The Rrf2 family protein from Lactococcus poses an awkward chemical problem. Much of the site is a helical surface of small side chains and exposed backbone, with few large groups to grip. Nearby lie a loop of mixed acidic and basic residues and a C-terminal tail that is partly hydrophobic and partly polar. The binder, a nanobody, had to accommodate all of these at once.

Target sequence: MPLSSRFTIALHILSLLGTKDKEKMTSQLMAASIGVNPVVVRKVLGHLKTADIITVKRGQGGASIAKTPENITYFDVYRAVEVVPKAGLFNFHNNPNPACVVGKNIHAILDDDLAHAQETFESFLKTKTIAQLLDKTNQYIQD

Starting nanobody: QVQLQESGGGLVQAGGSLRLSCAASGNTKLLYLMGWYRQAPGKEREFVAAINTYGNTQYADSVKGRFTISRDNAKNTVYLQMNSLKPEDTAVYYCASIIFDYWGQGTQVTVSS

All structures and changes in binding described here were predicted, not measured. Residues are numbered sequentially along each chain, not by an antibody scheme. Each candidate was made from, and compared with, the best design up to that point, called the parent.

## Candidate 1: I99L

With I99L in place, the parent was matched as a predicted binder. Ile99, in CDR3, lay against the target's Leu16, and leucine kept that contact while also reaching Met25. The two isomers offer similar hydrophobic bulk, and the extra contact brought no evident gain. The parent was retained.

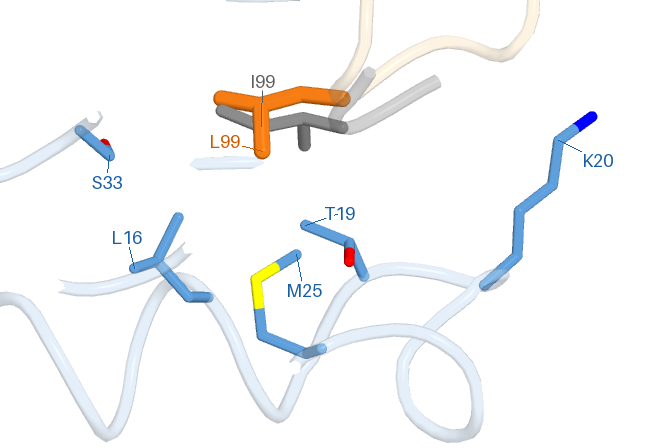
I99L near target Leu16 and Met25, with the old side chain gray, the new one orange and the target's residues blue. Dashes in these pictures mark polar contacts in a single prediction; the text counts only contacts that most of the models share.

## Candidate 2: N27L

The takeaway for N27L was that predicted binding deteriorated sharply. Asn27, in CDR1, had hydrogen-bonded to the backbone of the target's Ile141. A leucine side chain cannot make that bond, which may be why the variant could not be placed reliably on the target. The change was dropped.

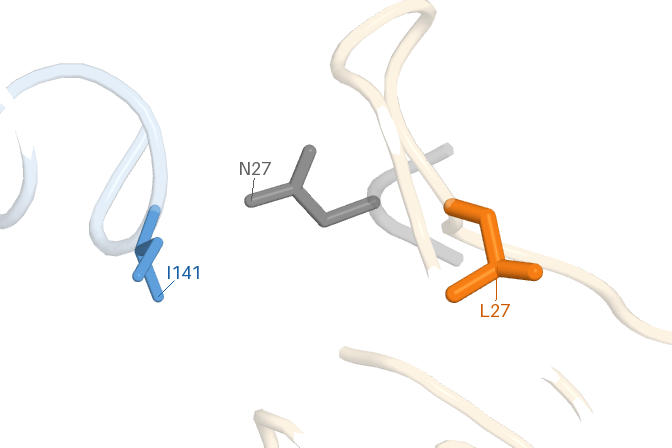
N27L beside target Ile141.

## Candidate 3: Q58M/I98W

The Q58M/I98W changes badly hurt predicted binding. Gln58 in CDR2 had rested against target Ala31, Ala32 and Pro38, and Ile98 in CDR3 against target Leu29. No dependable complex emerged afterward. Losing the amide or forcing in a bulky indole could each have been responsible, and both changes were discarded.

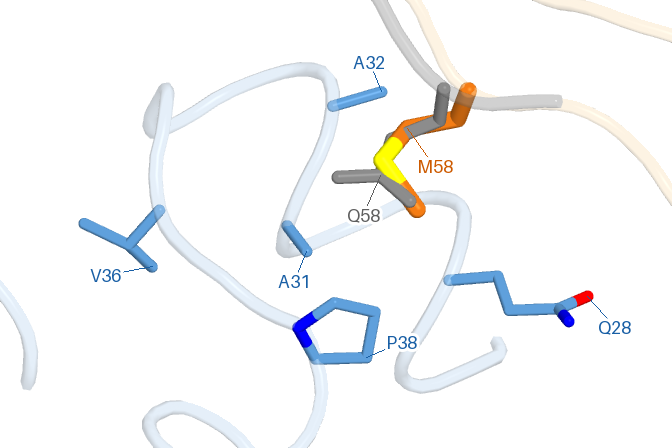
Q58M among target Gln28, Ala31, Ala32 and Pro38.

## Candidate 4: N52T

Engineered into the parent, N52T greatly loosened modelled binding. Asn52, in CDR2, had hydrogen-bonded to the backbone of target Ser33, and with threonine the binding arrangement became uncertain. Threonine is polar too, but its hydroxyl sits closer to the main chain and perhaps could not span the gap. Asparagine stayed.

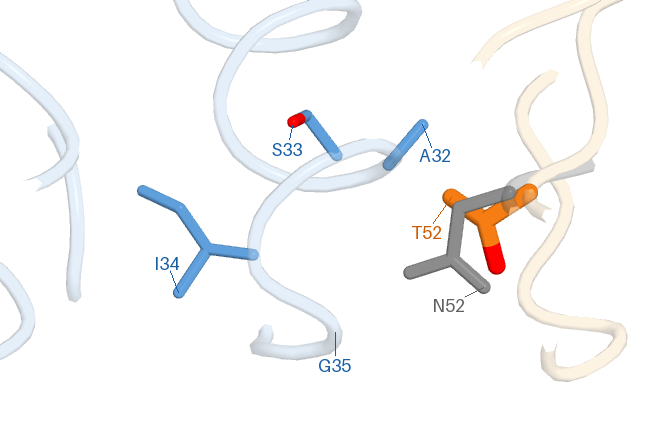
N52T beside target Ala32, Ser33 and Gly35.

## Candidate 5: K29T

The K29T variant, set against the parent, was a weaker predicted binder. Lys29, in CDR1, had lain along the target's Tyr140 and hydrogen-bonded to its backbone. The variant gave no trustworthy structure, but short, branched threonine plausibly lacked the reach for either interaction. It was not kept.

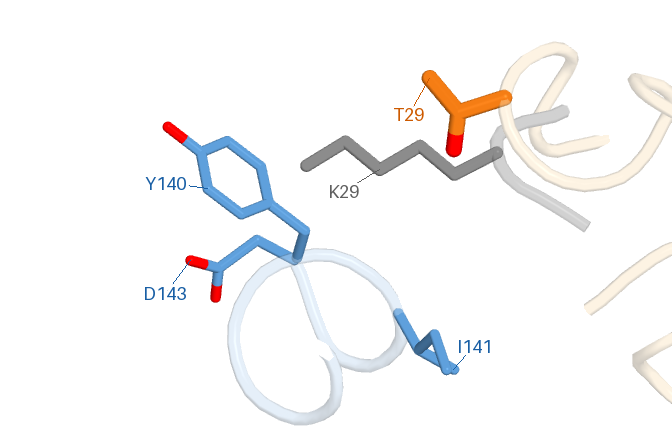
K29T near target Tyr140, Ile141 and Asp143.

## Candidate 6: F100R

Where F100R was made, predicted affinity climbed. Phe100, in CDR3, had sat against target Ile141, whereas arginine only grazed Ile141 and Gln142. These lighter contacts did not explain the gain, although a flexible, charged side chain may suit the polar surroundings of the tail better than a ring. This candidate became the parent.

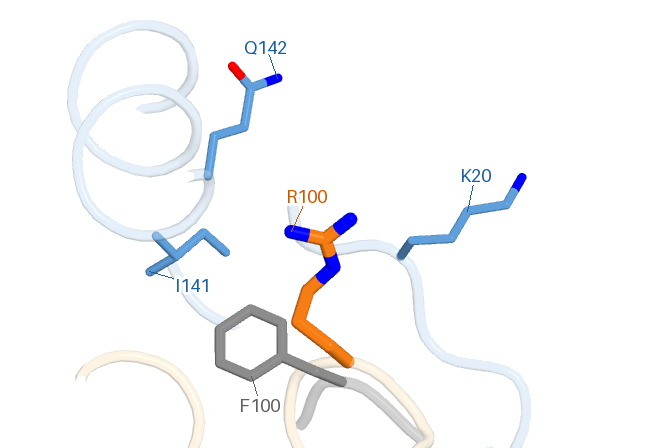
F100R near target Lys20, Ile141 and Gln142.

## Candidate 7: Y32Q/Y59N

With Y32Q/Y59N, the candidate was computed to bind about as well as the parent. Tyr32, in CDR1, had touched target Ser33 and hydrogen-bonded to its backbone, while glutamine found no lasting partner. In CDR2, position 59 kept its hydrogen bond to target Gln28, which used the binder's main chain and so did not need tyrosine. The Tyr32 contacts seemed dispensable, unless the second change offset their loss. Neither change was carried forward.

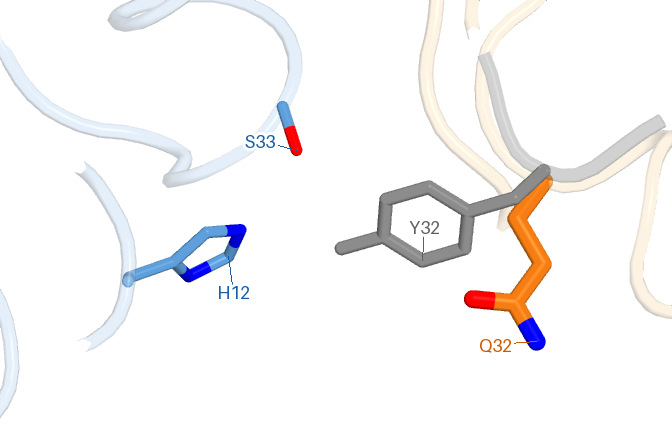
Y32Q near target His12 and Ser33.

## Candidate 8: I99G

For I99G, the takeaway was a steep decline in predicted binding. In this parent, the binder's Ile99 leaned on target Thr19. Glycine removed the side chain, and the complex could no longer be modelled with confidence. Lost hydrophobic surface and a floppier CDR3 were both plausible causes. The parent stood.

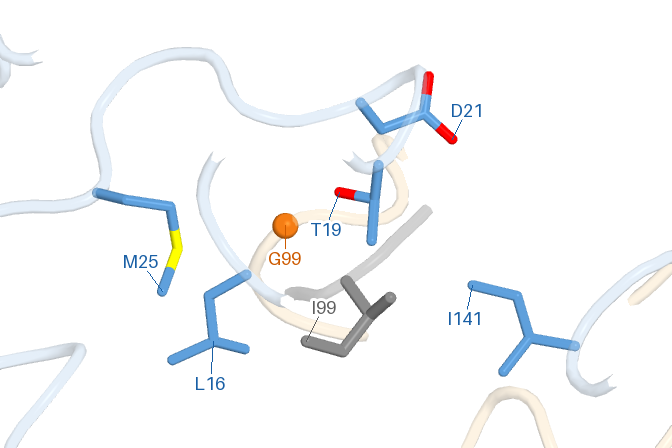
I99G near target Leu16, Thr19 and Ile141.

## Candidate 9: L33Y

The L33Y change severely hurt computed binding. Leu33, in CDR1, had fitted against target Ala32 and Ser33, and the tyrosine variant had no well-defined placement. Such small target residues let the helix come close to the binder, probably leaving too little room for a long, rigid ring. Leucine was kept.

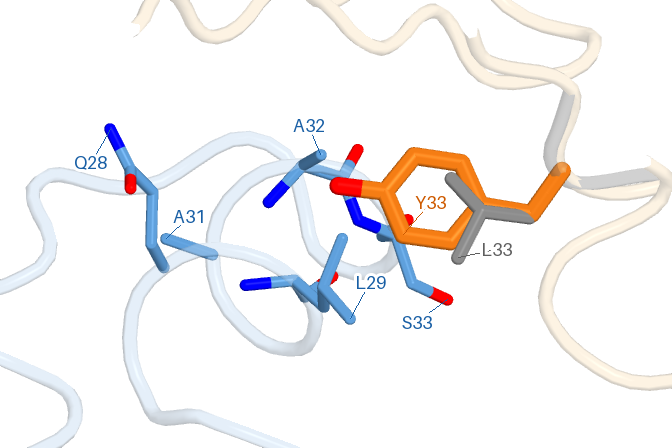
L33Y, with the variant laid onto the earlier design's pose, near target Leu29, Ala32 and Ser33.

## Candidate 10: T28P/R100F

Introduced into the parent, T28P/R100F markedly loosened predicted binding. The binder's Thr28 had no stable target contact, Arg100 had only brushed target Ile141 and Gln142, and the variant yielded no credible complex. Restoring phenylalanine undid an earlier gain, while proline may have distorted CDR1 between Asn27 and Lys29. Their shares of the loss could not be separated, and both were rejected.

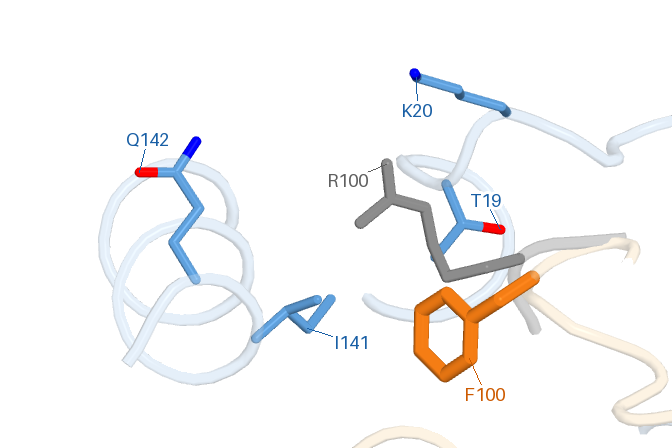
R100F near target Lys20, Ile141 and Gln142.

## Candidate 11: D101G

Set against the parent, the D101G variant was a stronger predicted binder. Asp101, in CDR3, had formed a salt bridge with target Lys24 in the starting model. In the parent, however, it lay against target Lys22 and close to the like charges of Asp21 and Glu23. Glycine made only glancing contact with Asp21 and Lys22, so relief of repulsion was the likeliest explanation. D101G joined F100R in the new parent.

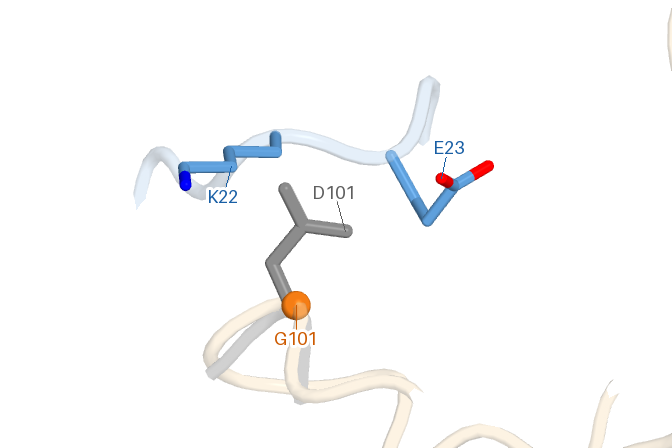
D101G beside target Lys22 and Glu23.

## Candidate 12: N56T/I99T

Where N56T/I99T was made, modelled affinity fell a long way. In CDR2, threonine preserved the contact of Asn56 with target Gly35. In CDR3, Ile99 had rested on target Thr19 and Ile141, but threonine merely skimmed these and Asp21 through Glu23. Elsewhere, binder Gln1 lost its backbone hydrogen bond to Asp143, Phe47 parted from Gln28, and Gln58 from Ala31. Reduced hydrophobic bulk at position 99 was a reasonable suspect, though it was not isolated. Neither change was kept.

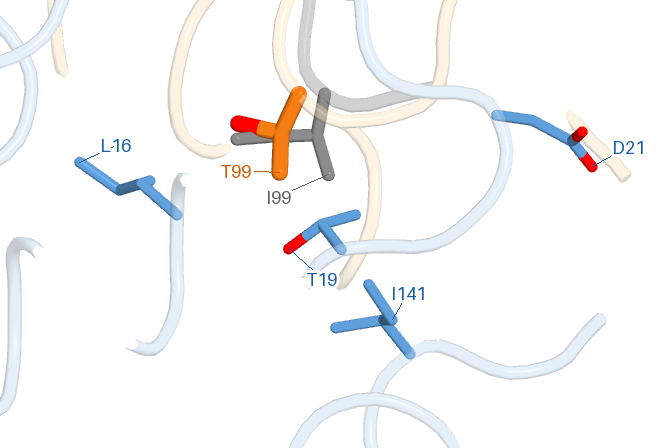
I99T among target Leu16, Thr19, Asp21 and Ile141.

## Candidate 13: L33F

With L33F, the parent remained by far the better predicted binder. The fit of the binder's Leu33 against target Ala32 and Ser33 gave way to an unresolved binding arrangement. Phenylalanine lacks the hydroxyl of tyrosine, so the shared ring now looked the likelier difficulty. The change was set aside.

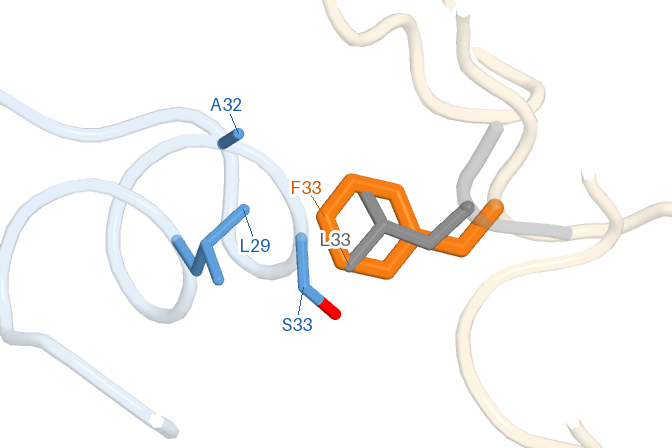
L33F beside target Leu29, Ala32 and Ser33.

## Candidate 14: L33W

The takeaway for L33W was that expected binding deteriorated heavily. Tryptophan replaced the leucine that met target Ala32 and Ser33, and no reliable complex was obtained. Tyrosine, phenylalanine and tryptophan had all fared alike, suggesting a space that takes a compact aliphatic group but not an aromatic one. Leu33 remained in the binder.

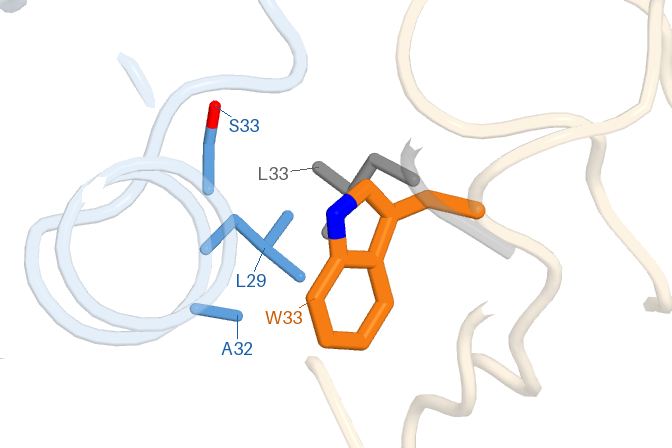
L33W beside target Leu29, Ala32 and Ser33.

## Candidate 15: Y59Q/I99L

The Y59Q/I99L changes helped predicted binding. The binder's Gln59 kept the main-chain hydrogen bond to target Gln28, while Leu99 held target Ile141 but gave up the contact with Thr19. Binder Asn52 also settled against Ser33, and Arg100 gained a hydrogen bond to the backbone of Lys20, hinting at a better seating overall. I99L alone had been neutral in an earlier parent, so neither change could be credited separately. Both went into the new parent.

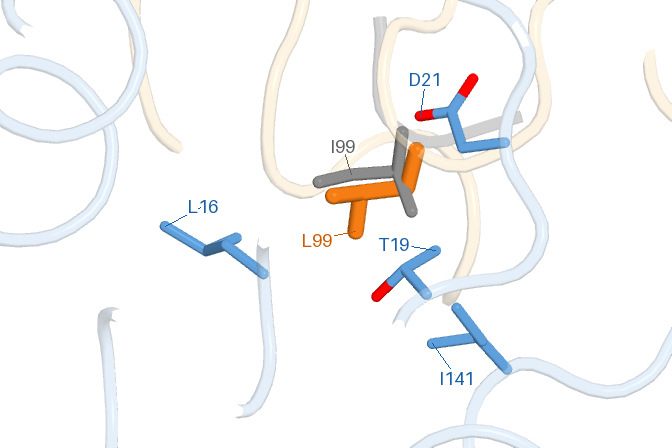
I99L among target Leu16, Thr19, Asp21 and Ile141.

## Candidate 16: K29R

Engineered into the parent, K29R preserved computed binding. The binder's Lys29 by now only grazed target Tyr140 and Ile141. Arginine lay along Tyr140 and hydrogen-bonded to its backbone, as lysine had at the start. Either long, basic residue apparently served where threonine had not, but the recovered contacts gave no clear advantage, and lysine stayed.

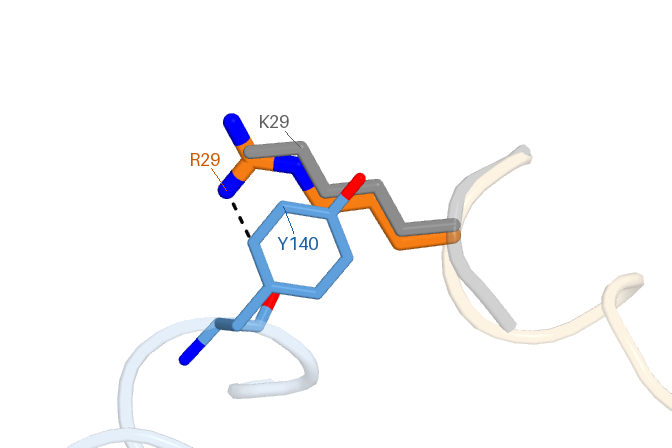
K29R beside target Tyr140.

## Candidate 17: L31F

The L31F variant was predicted to be an equivalent binder to the parent. Neither leucine nor phenylalanine at this CDR1 position engaged the target consistently, which probably explains why a ring was tolerated. Binder Arg100 gained contact with Lys20, while Leu30 lost contact with Asp143. The change was not adopted.

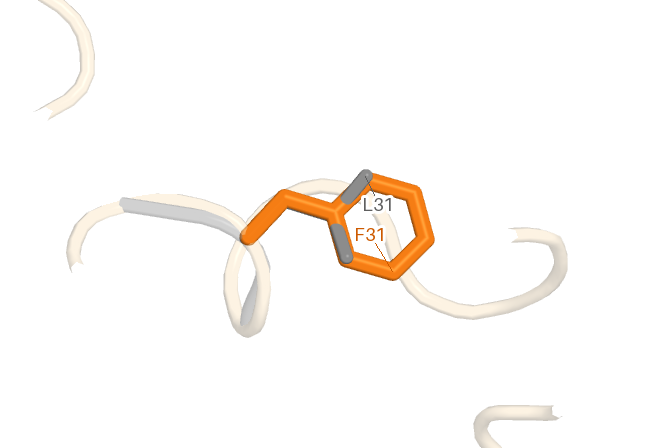
L31F, with no target residue close enough to be drawn.

## Candidate 18: T53I

Where T53I was made, predicted affinity was preserved. This CDR2 position had no sustained target contact with either side chain. Farther away, binder Arg100 came to rest on Lys20 and hydrogen-bonded to Asn138, and Gly101 formed a backbone-to-backbone hydrogen bond with Asp21. These additions did not translate into a gain, and the parent was retained.

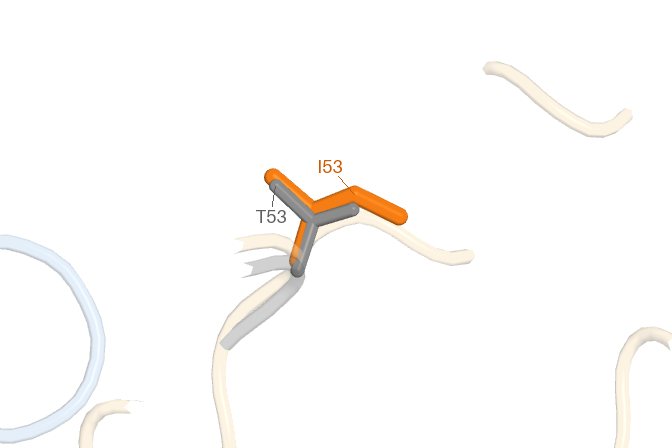
T53I, with no target residue near enough to be shown.

## The final design

The best design was candidate 15, carrying Y59Q/I99L/F100R/D101G. It was predicted to bind far better than the starting nanobody, with a confidently modelled interface.

Final sequence: QVQLQESGGGLVQAGGSLRLSCAASGNTKLLYLMGWYRQAPGKEREFVAAINTYGNTQQADSVKGRFTISRDNAKNTVYLQMNSLKPEDTAVYYCASILRGYWGQGTQVTVSS

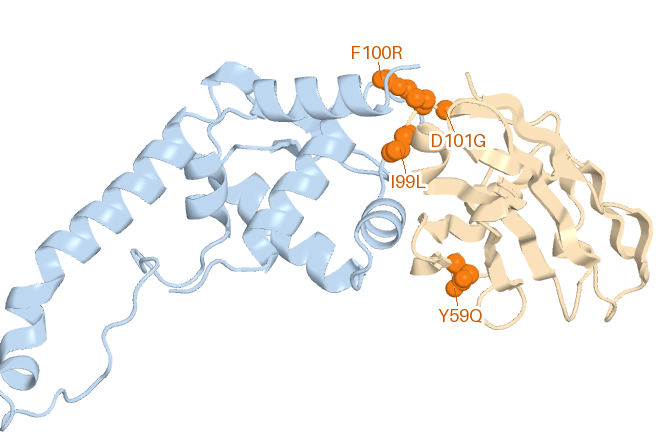
The whole final complex, with the target pale blue, the binder pale orange and the side chains that differ from the start as orange spheres.

## What this target wants

On the helical surface from target Gln28 to Ser33, the predictions favored a close fit and hydrogen bonds to exposed backbone. Binder Leu33 and Asn52 were central, the first supplying compact hydrophobic bulk and the second an amide that reached the backbone of Ala32 and Ser33. Phe47, Gln58 and Ile98 covered the neighboring surface. Position 59 bonded through its main chain and accepted different side chains.

At the target's tail, the models favored a polar Asn27, which ended up bonded to the backbone of Gln142, and a long, basic residue at binder position 29. Leu30 and Leu99 met target Ile141, with leucine or isoleucine suiting position 99. Toward the charged loop, arginine was preferred to phenylalanine at position 100 and glycine to aspartate at 101, while framework Arg45 and Trp103 engaged target Glu23.

The predictions argued against aromatic rings at binder position 33, leucine at 27, threonine at 29 or 52, a small residue at 99, and negative charge facing target Asp21 and Glu23. Binder positions 31 and 53 tolerated the larger hydrophobic residues tried, but offered no predicted gain.